The target is a DUF3558 domain-containing protein from a Rhodanobacteraceae bacterium.

Target sequence: MSAFRRLLCALAVTALVACGGSNNDASVQATPADVADAVAAAAEASIATHPLCALVEFDEVSAVVGGHIAKLDVIDDESLHSVDCVFLDPQDIYNGLSIKFVSTERLVKTASRWSSASAYFEEWGRGGTVVAGLGDGAAWVELPGGLLVHRGDHVLHLSADKADVSNADVRARFETLARQVLSRLP

Starting minibinder sequence: MSELEKFFKSKKGLIIIKKLIIKILKEKYKGISSDDIAYFMEKAFKETNNNVEIAYLKAEKYVKDYLK

The predicted pose of the binder on its target:
């Protein structure tokens, strides 16, 4: 059984065992349907909107990644120390753009190891290709691939699965969007 | 199954699976904070170019090594 299949089985078993008391003769078995249900339930945990995500217009995202961006999924999770705004084309959900928002206030409030946005940027921007004149510091980071930008008490991470970041015009579109978002942050 | 695989390749799916990995490892291992697990997980995803299967195993190894 592959590691991926073991991960999916662990998700299904954990949900069942966490709810159950003492087992008897019946064993708990994860089926493909049980795994699909656990994944669907996890996907439904997304929130509908967030003030940070509202700073960004759908047309601005379409200008970067193409397609018809018309859906927003927001993931606000304390354990990730961030608000992730996932902008999607409803006709192609695998061709979208994520903007991850991190702040010093959020990092402290969620009890992270990071005391500041600056410290967060130094860790995850290390080894990236520096971008001059964008925020207090910016870098194209290899993994997860995308544009990481630090300004004051904020970090942004812009990434898209299908954007060809080796293309200078594509990079310029990302950098333009980052400047627009930075201009709207308090 | 094909829909599940497509989902895990999407940006939304990737974020969701990361949340689930933190939850799984937090339940399985005691004496480690969610922040430490999240850090090991993000490091593992970075090192494996977002290969979910390998990143999960590597993150679990980091957690085990931390608890030694």
């Amino acid at each position: 059984m592959s590691a991926f299949r073991r991960l999916l089985c662990a998700l299904a078993v954990t949900a069942l065992v966490a709810c159950g008391g003492s087992n008897n003769d019946a064993s708990v078995q994860a089926t493909p349907a049980d795994v699909a249900d656990a994944v669907a339930a996890a996907a439904e945990a997304s929130i509908a909107t967030h003030p940070l995500c509202a700073l960004v217009e759908f047309d601005e995202v379409s200008a970067v990644v193409g397609g018809h961006i018309a859906k927003l999924d927001v993931i606000d999770d304390e354990s990730l120390h961030s608000v992730d705004c996932v902008f999607l084309d409803p006709q192609d959900i695998y061709n979208g753009l994520s903007i991850k928002f991190v702040s010093t206030e959020r990092l402290v409030k969620t009890a992270s190891r990071w005391s500041s946005a600056s410290a967060y940027f130094e860790e995850w921007g290390r080894g990236g290709t520096v971008v001059a004149g964008l925020g207090d510091g910016a870098a194209w980071v290899e993994l997860p691939g995308g544009l990481l930008v630090h300004r004051g008490d904020h970090v942004l991470h812009l990434s898209a699965d299908k954007a060809d970041v080796s293309n200078a015009d594509v990079r310029a579109r990302f950098e333009t969007l980052a400047r627009q978002v930075l201009s709207r942050l308090p | 199954m094909s829909e599940l695989e497509k989902f895990f390749k999407s940006k939304k799916g990737l974020i969701i699976i990361k949340k689930l990995i933190i939850k799984i490892l937090k339940e399985k291992y005691k004496g480690i904070s969610s922040d430490d697990i999240a850090y090991f997980m993000e490091k593992a995803f970075k090192e494996t170019n977002n290969n979910v299967e390998i990143a999960y195993l590597k993150a679990e190894k980091y957690v085990k090594d931390y608890l030694k």

All structures here were modelled, so every effect on binding is a prediction and not a measurement.

The first design, K12E/M41Q, scored far below the starting binder, which remained the incumbent. Binder Lys12 had formed a salt bridge with target Asp73, while Met41 only grazed target Leu80. The variant could not be placed reliably on the target. Setting a negative glutamate against Asp73 was a plausible cause, although the two mutations were not separated.

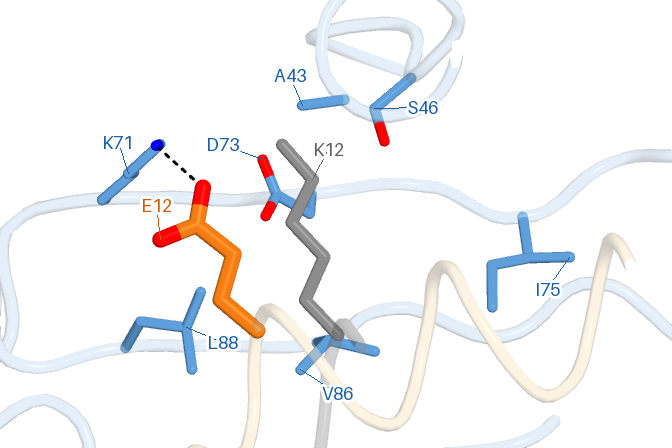
K12E beside target Lys71, Asp73 and Ile75, with the old side chain in gray, the new one in orange and target residues in blue. Here and below, any dashes link polar atoms that lie close in one sampled model; the description keeps to bonds found in a majority of the models.

With K6Y/S10N/D35H, predicted affinity decreased sharply. Binder Lys6 and Ser10 had rested against target Tyr94, and Asp35 had hydrogen-bonded to target His81 and the Arg113 backbone while forming a salt bridge with Arg113. No dependable binding mode emerged. Histidine lacks the negative charge for that bridge, but any of the mutations could have contributed.

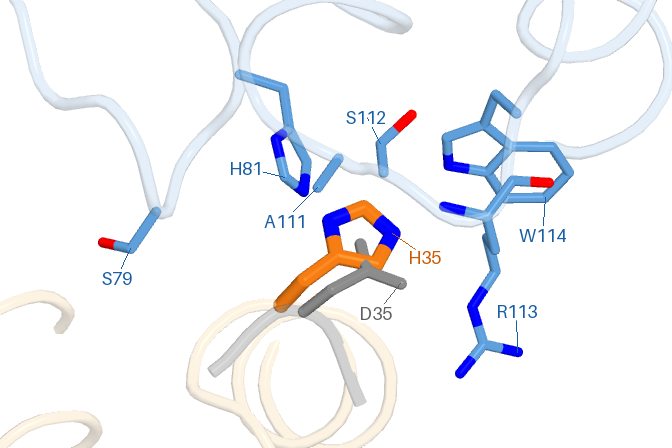
D35H near target His81, Ser112 and Arg113, with the variant laid onto the earlier design's pose.

F7Q alone ranked far worse than the incumbent. Binder Phe7, in the first helix, had lain against Val39 and Ala43 on a target helix, and with glutamine the complex became uncertain. A polar amide was probably a poor partner for these hydrocarbon side chains, which offer it no hydrogen bonds.

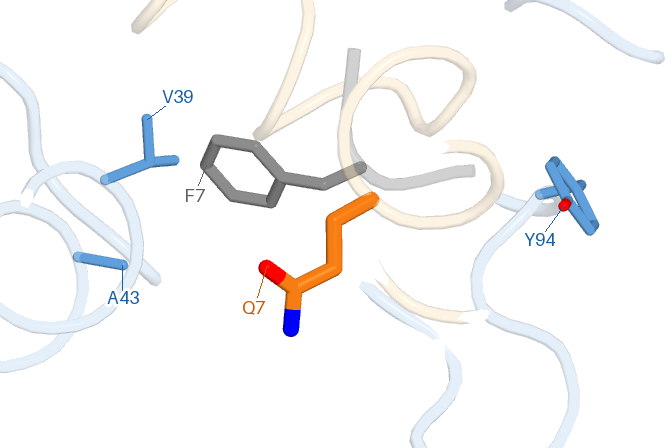
F7Q with target Val39, Ala43 and Tyr94.

The modelled interface deteriorated badly with S10E/I22L. Binder Ser10, in the loop after the first helix, had touched target Tyr94, and Ile22 had met target Ser79 and Leu80. The variant's position was too uncertain to read contacts from. Glutamate may have been repelled by nearby target Asp161, or leucine may have fitted less well than isoleucine.

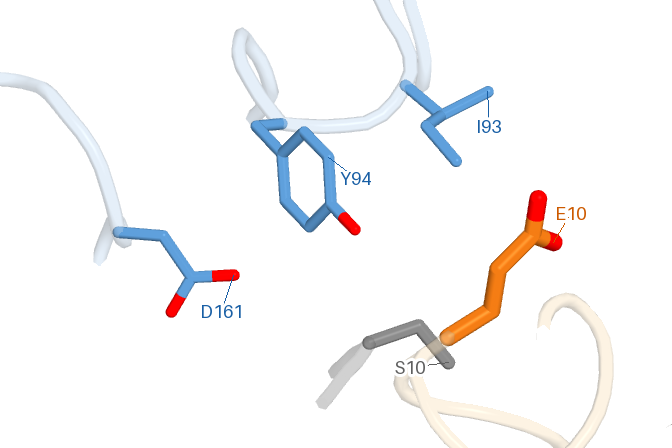
S10E with target Ile93, Tyr94 and Asp161.

F7K/I24E was expected to reduce affinity greatly. Binder Phe7 had covered target Val39 and Ala43, and Ile24 had leaned on target Leu11. Both mutations put a charge against nonpolar surface, where shedding water is costly, which may explain why no convincing complex formed.

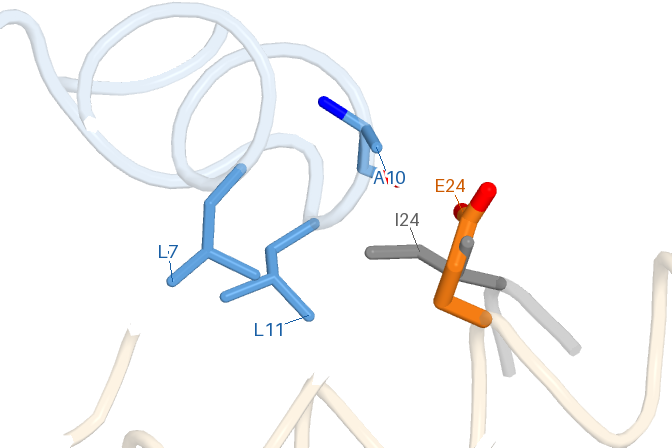
I24E with target Leu7, Ala10 and Leu11.

K6E ranked worse, and the starting binder was still the incumbent. Binder Lys6 had lain against target Tyr94 and hydrogen-bonded to it through its own backbone. The variant had no well-defined placement. Since glutamate has the same backbone, the loss presumably came from the side chain's charge or shorter reach, though the contacts did not settle this.

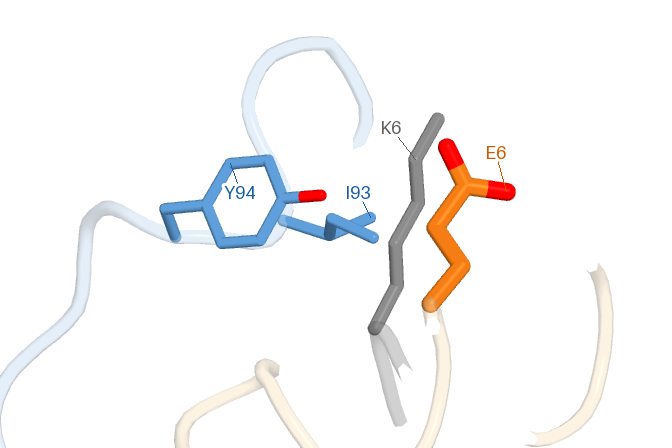
K6E with target Ile93 and Tyr94.

Predicted affinity increased with F7L/S10N/K11N, which became the incumbent. Binder Leu7 kept the nonpolar contact with target Val39 but no longer reached Ala43. Asn10 traded contact with target Tyr94 for a hydrogen bond to the Ile93 backbone and contact with Asp161. Asn11 gave up the lysine's salt bridge to target Asp161, instead hydrogen-bonding to Ser98, Asp161 and the Ser159 backbone.

Elsewhere, binder Ile24 reached target Thr14, Tyr56 reached target Ala10, and Lys46 bonded to the target Arg126 backbone. Binder Leu4 left target Val39, and Lys6 lost its bond to target Tyr94. Short amides that both donate and accept hydrogen bonds appeared to suit this polar patch, but no single mutation could be credited.

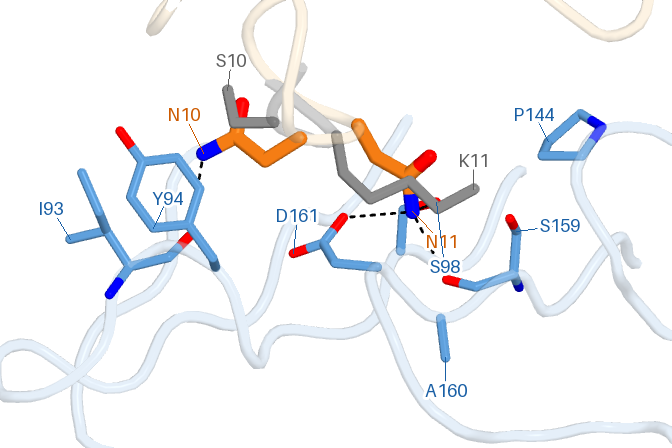
K11N and S10N with target Ile93, Ser98, Ser159 and Asp161.

I21L/I24L/D35N scored far below the new incumbent. Binder Ile21 had only brushed target Leu7, Ile24 had sat against target Ala10, Leu11 and Thr14, and Asp35 had engaged target His81 and Arg113. The variant did not settle into a credible complex. Asparagine keeps aspartate's size without its charge, so losing the Arg113 salt bridge was a reasonable suspect, though the leucines may also have mattered.

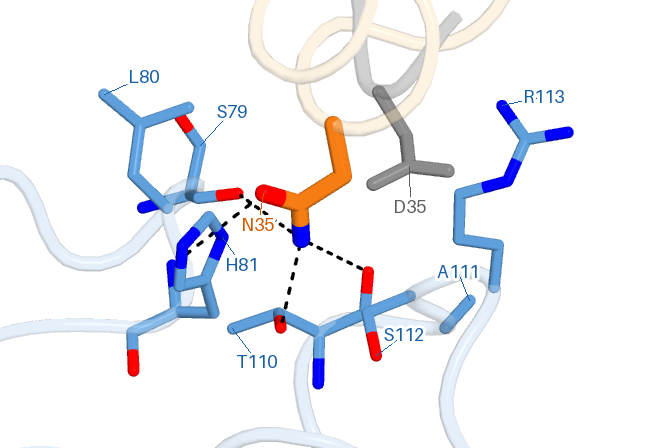
D35N with target His81, Ser112 and Arg113.

D35Y/D36E also ranked far worse. Both binder aspartates, in the third helix, had formed salt bridges with target Arg113, and the variant's binding mode was unresolved. Tyrosine put a bulky, neutral ring in place of one, and glutamate lengthened the other, probably disturbing a compact charge pairing.

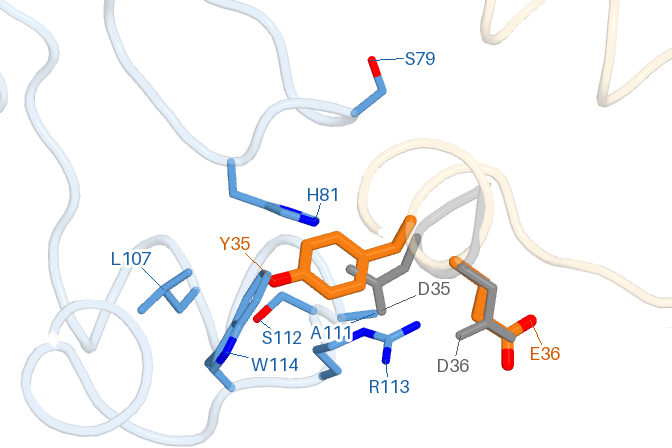
D35Y and D36E around target His81 and Arg113, with the variant superposed on the earlier design's pose.

For F8L/N11Q/I24T, predicted affinity fell steeply. Binder Phe8 had touched target Phe4, whereas Leu8 found no lasting partner. Gln11 still hydrogen-bonded to target Asp161 but lost the bonds to Ser98 and Ser159, suggesting that the longer amide fitted poorly. Thr24 left target Leu11 and hydrogen-bonded to Thr14 and the Ala10 backbone. Binder Asn10 also lost contact with target Asp161, and Ile22 with target Leu80.

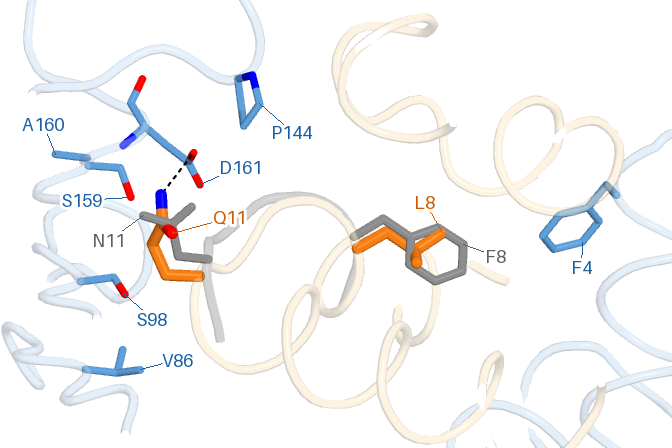
N11Q and F8L with target Phe4, Ser98, Ser159 and Asp161.

L20P/K46V/Y56G was expected to reduce affinity by a wide margin. Binder Leu20 had nestled among target Leu11, Val39 and Ala42, Lys46 had bonded to the backbones of target Trp124 and Arg126, and Tyr56 had covered target Leu7 and Ala10. No trustworthy complex remained. Besides removing these side chains, the design put proline and glycine into helices, which may have destabilized the binder itself.

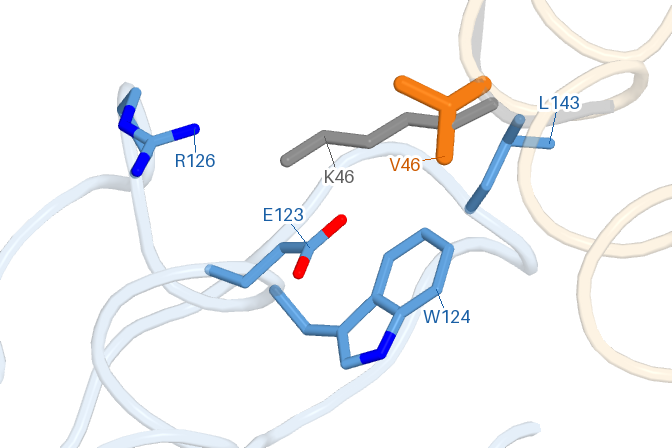
K46V with target Glu123, Trp124, Arg126 and Leu143.

K6E/N11E scored far below the incumbent. Binder Lys6 by now made only marginal contact with target Tyr94, but Asn11 held the hydrogen bonds to target Ser98, Ser159 and Asp161. The variant could not be positioned with confidence. Glutamate at position 11 cannot donate side-chain hydrogen bonds and would likely repel Asp161, although K6E had already been unfavorable alone.

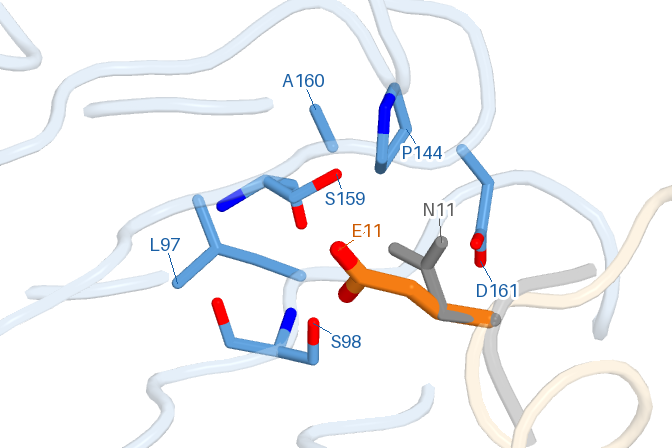
N11E near target Ser98, Ser159 and Asp161, with the variant laid onto the earlier design's pose.

The modelled interface deteriorated with I17L/K19I/D35E. Binder Leu17 lost the isoleucine's contact with target Leu11 and only skimmed target Leu7. Ile19 touched target Asp77 and Leu80 but could not keep the lysine's salt bridge to Asp77, which binder Lys23 took up. Glu35 lay against target His81, Thr110 and Ala111, without the aspartate's hydrogen bonds or its bridge to Arg113. Charge alone thus seemed insufficient at position 35, although the decline belonged to the mutations together.

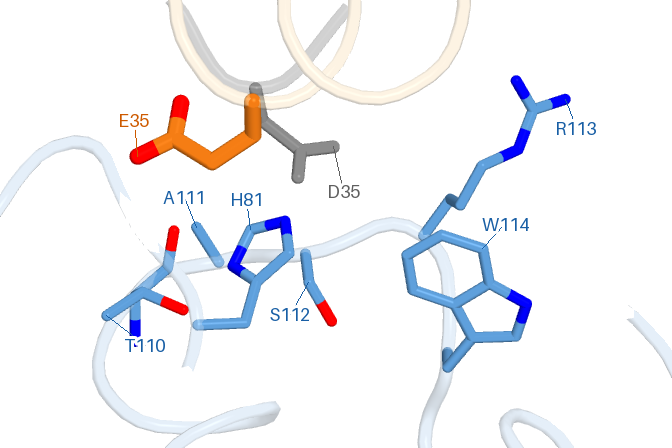
D35E with target His81, Thr110, Ala111 and Arg113.

K12R was expected to enhance affinity and was carried forward in the new incumbent. Binder Arg12 kept the salt bridge to target Asp73, and the lysine's close approach to the like-charged target Lys71 disappeared. Binder Tyr56 lost contact with target Ala10. Relief of that repulsion may explain the gain, along with the good fit of arginine's flat, charged end to a carboxylate.

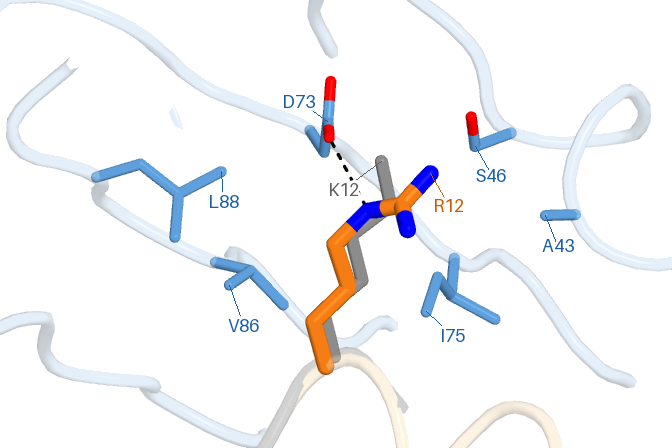
K12R with target Asp73, Ile75, Val86 and Leu88.

I24T left predicted affinity about unchanged and was not kept. Binder Ile24 had touched target Ala10 and Leu11. Thr24 retained only Ala10, but binder Ile17 picked up Leu11, perhaps compensating. This tolerance suggested that F8L or N11Q had driven the earlier drop with F8L/N11Q/I24T.

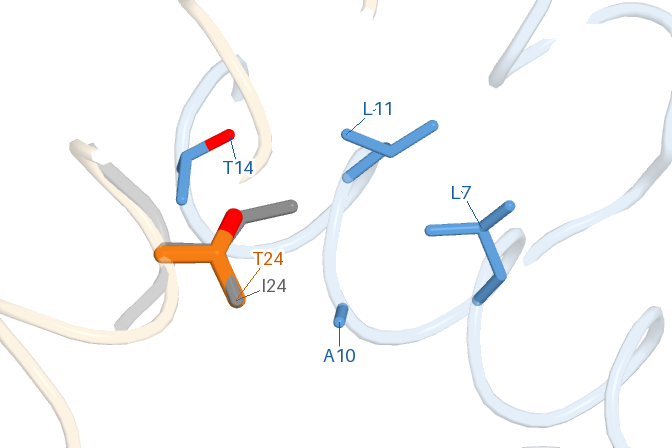
I24T with target Leu7, Ala10, Leu11 and Thr14.

K19R ranked far worse than the incumbent. Like the lysine, binder Arg19 touched target Ile75 and formed a salt bridge with Asp77, so the local contacts explained little. Farther away, binder Ile22 lost target Ser79, and Asp35 gained a bond to the target His81 backbone but lost both its hydrogen bond and its salt bridge to Arg113. The bulkier arginine may have shifted the binder enough to break that pairing.

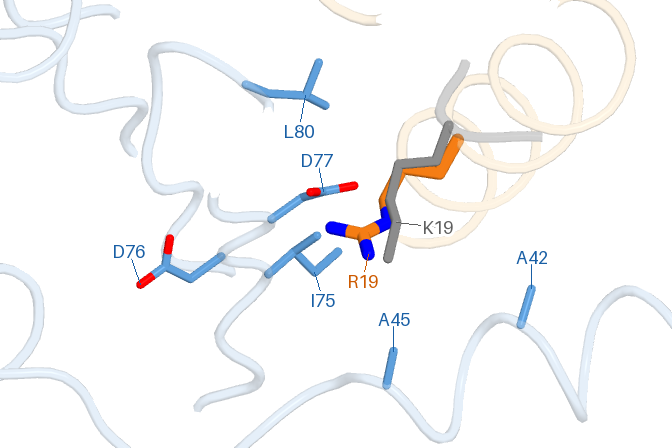
K19R with target Ile75, Asp76, Asp77 and Leu80.

I16L/A38S scored above the incumbent and replaced it. Binder Ile16 had contacted target Ala43, whereas Leu16 spanned Val39, Ala43 and Ile75. Ala38 had scarcely reached target Ser79, and Ser38 hydrogen-bonded to its backbone. Binder Leu7 also gained target Ala36, and Lys19 gained target Leu80. Better filling of a hydrophobic patch and a newly paired hydroxyl were both plausible benefits, but neither was tested alone.

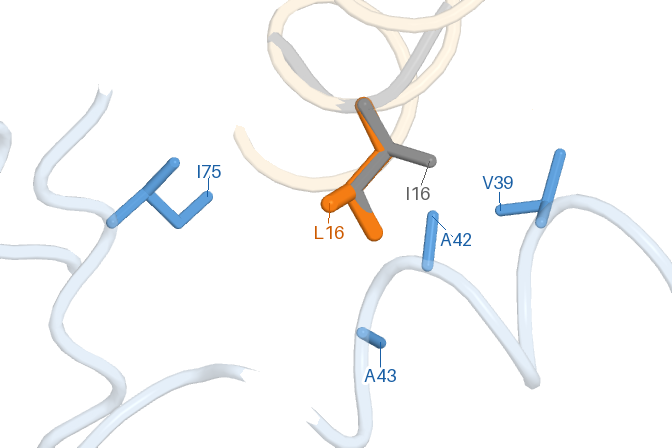
I16L with target Val39, Ala42, Ala43 and Ile75.

This last design was the best overall. It carried F7L/S10N/K11N/K12R/I16L/A38S, ranked far better than the starting binder and had a confidently modelled interface.

Final sequence: MSELEKLFKNNRGLILIKKLIIKILKEKYKGISSDDISYFMEKAFKETNNNVEIAYLKAEKYVKDYLK

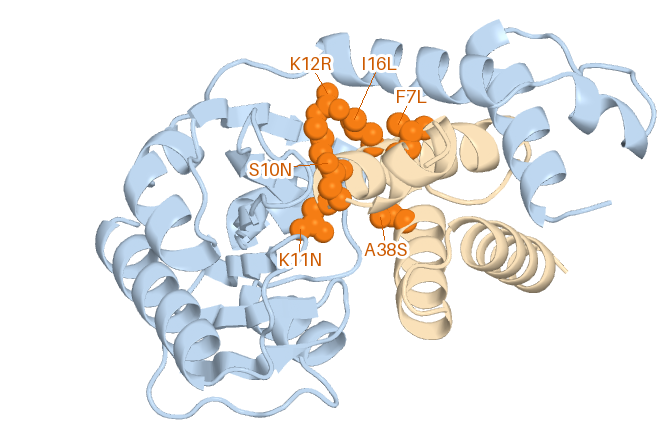
The final complex, with the target in pale blue, the binder in pale orange and the side chains that differ from the start as orange spheres.

Taken together, the predictions favored nonpolar side chains against the target's helical surfaces. Binder Leu7, Leu16 and Leu20 gathered around target Val39, while Phe8 met target Phe4 and Tyr56 met target Leu7. Position 24 tolerated threonine as well as isoleucine. Binder Tyr39, never mutated, lay against target Arg113, Trp114 and Trp124 and hydrogen-bonded to Glu123.

At the polar sites, the models favored matching length as well as charge. That meant binder Arg12 for target Asp73, Lys19 for target Asp77, and Asp35 with Asp36 for target Arg113. Every design that replaced Asp35 ranked worse, though each carried other mutations. Small hydrogen-bonding residues featured in the improved designs: binder Asn10 at the target Ile93 backbone, Asn11 at target Ser98, Ser159 and Asp161, and Ser38 at the target Ser79 backbone.

The clearest substitutions to avoid, each unfavorable alone, were glutamine at binder position 7, glutamate at 6 and arginine at 19. Combined mutations also argued against acidic residues at positions 10 to 12, a longer side chain replacing Asn11, charges facing the hydrophobic patches, and proline or glycine within the binder's helices.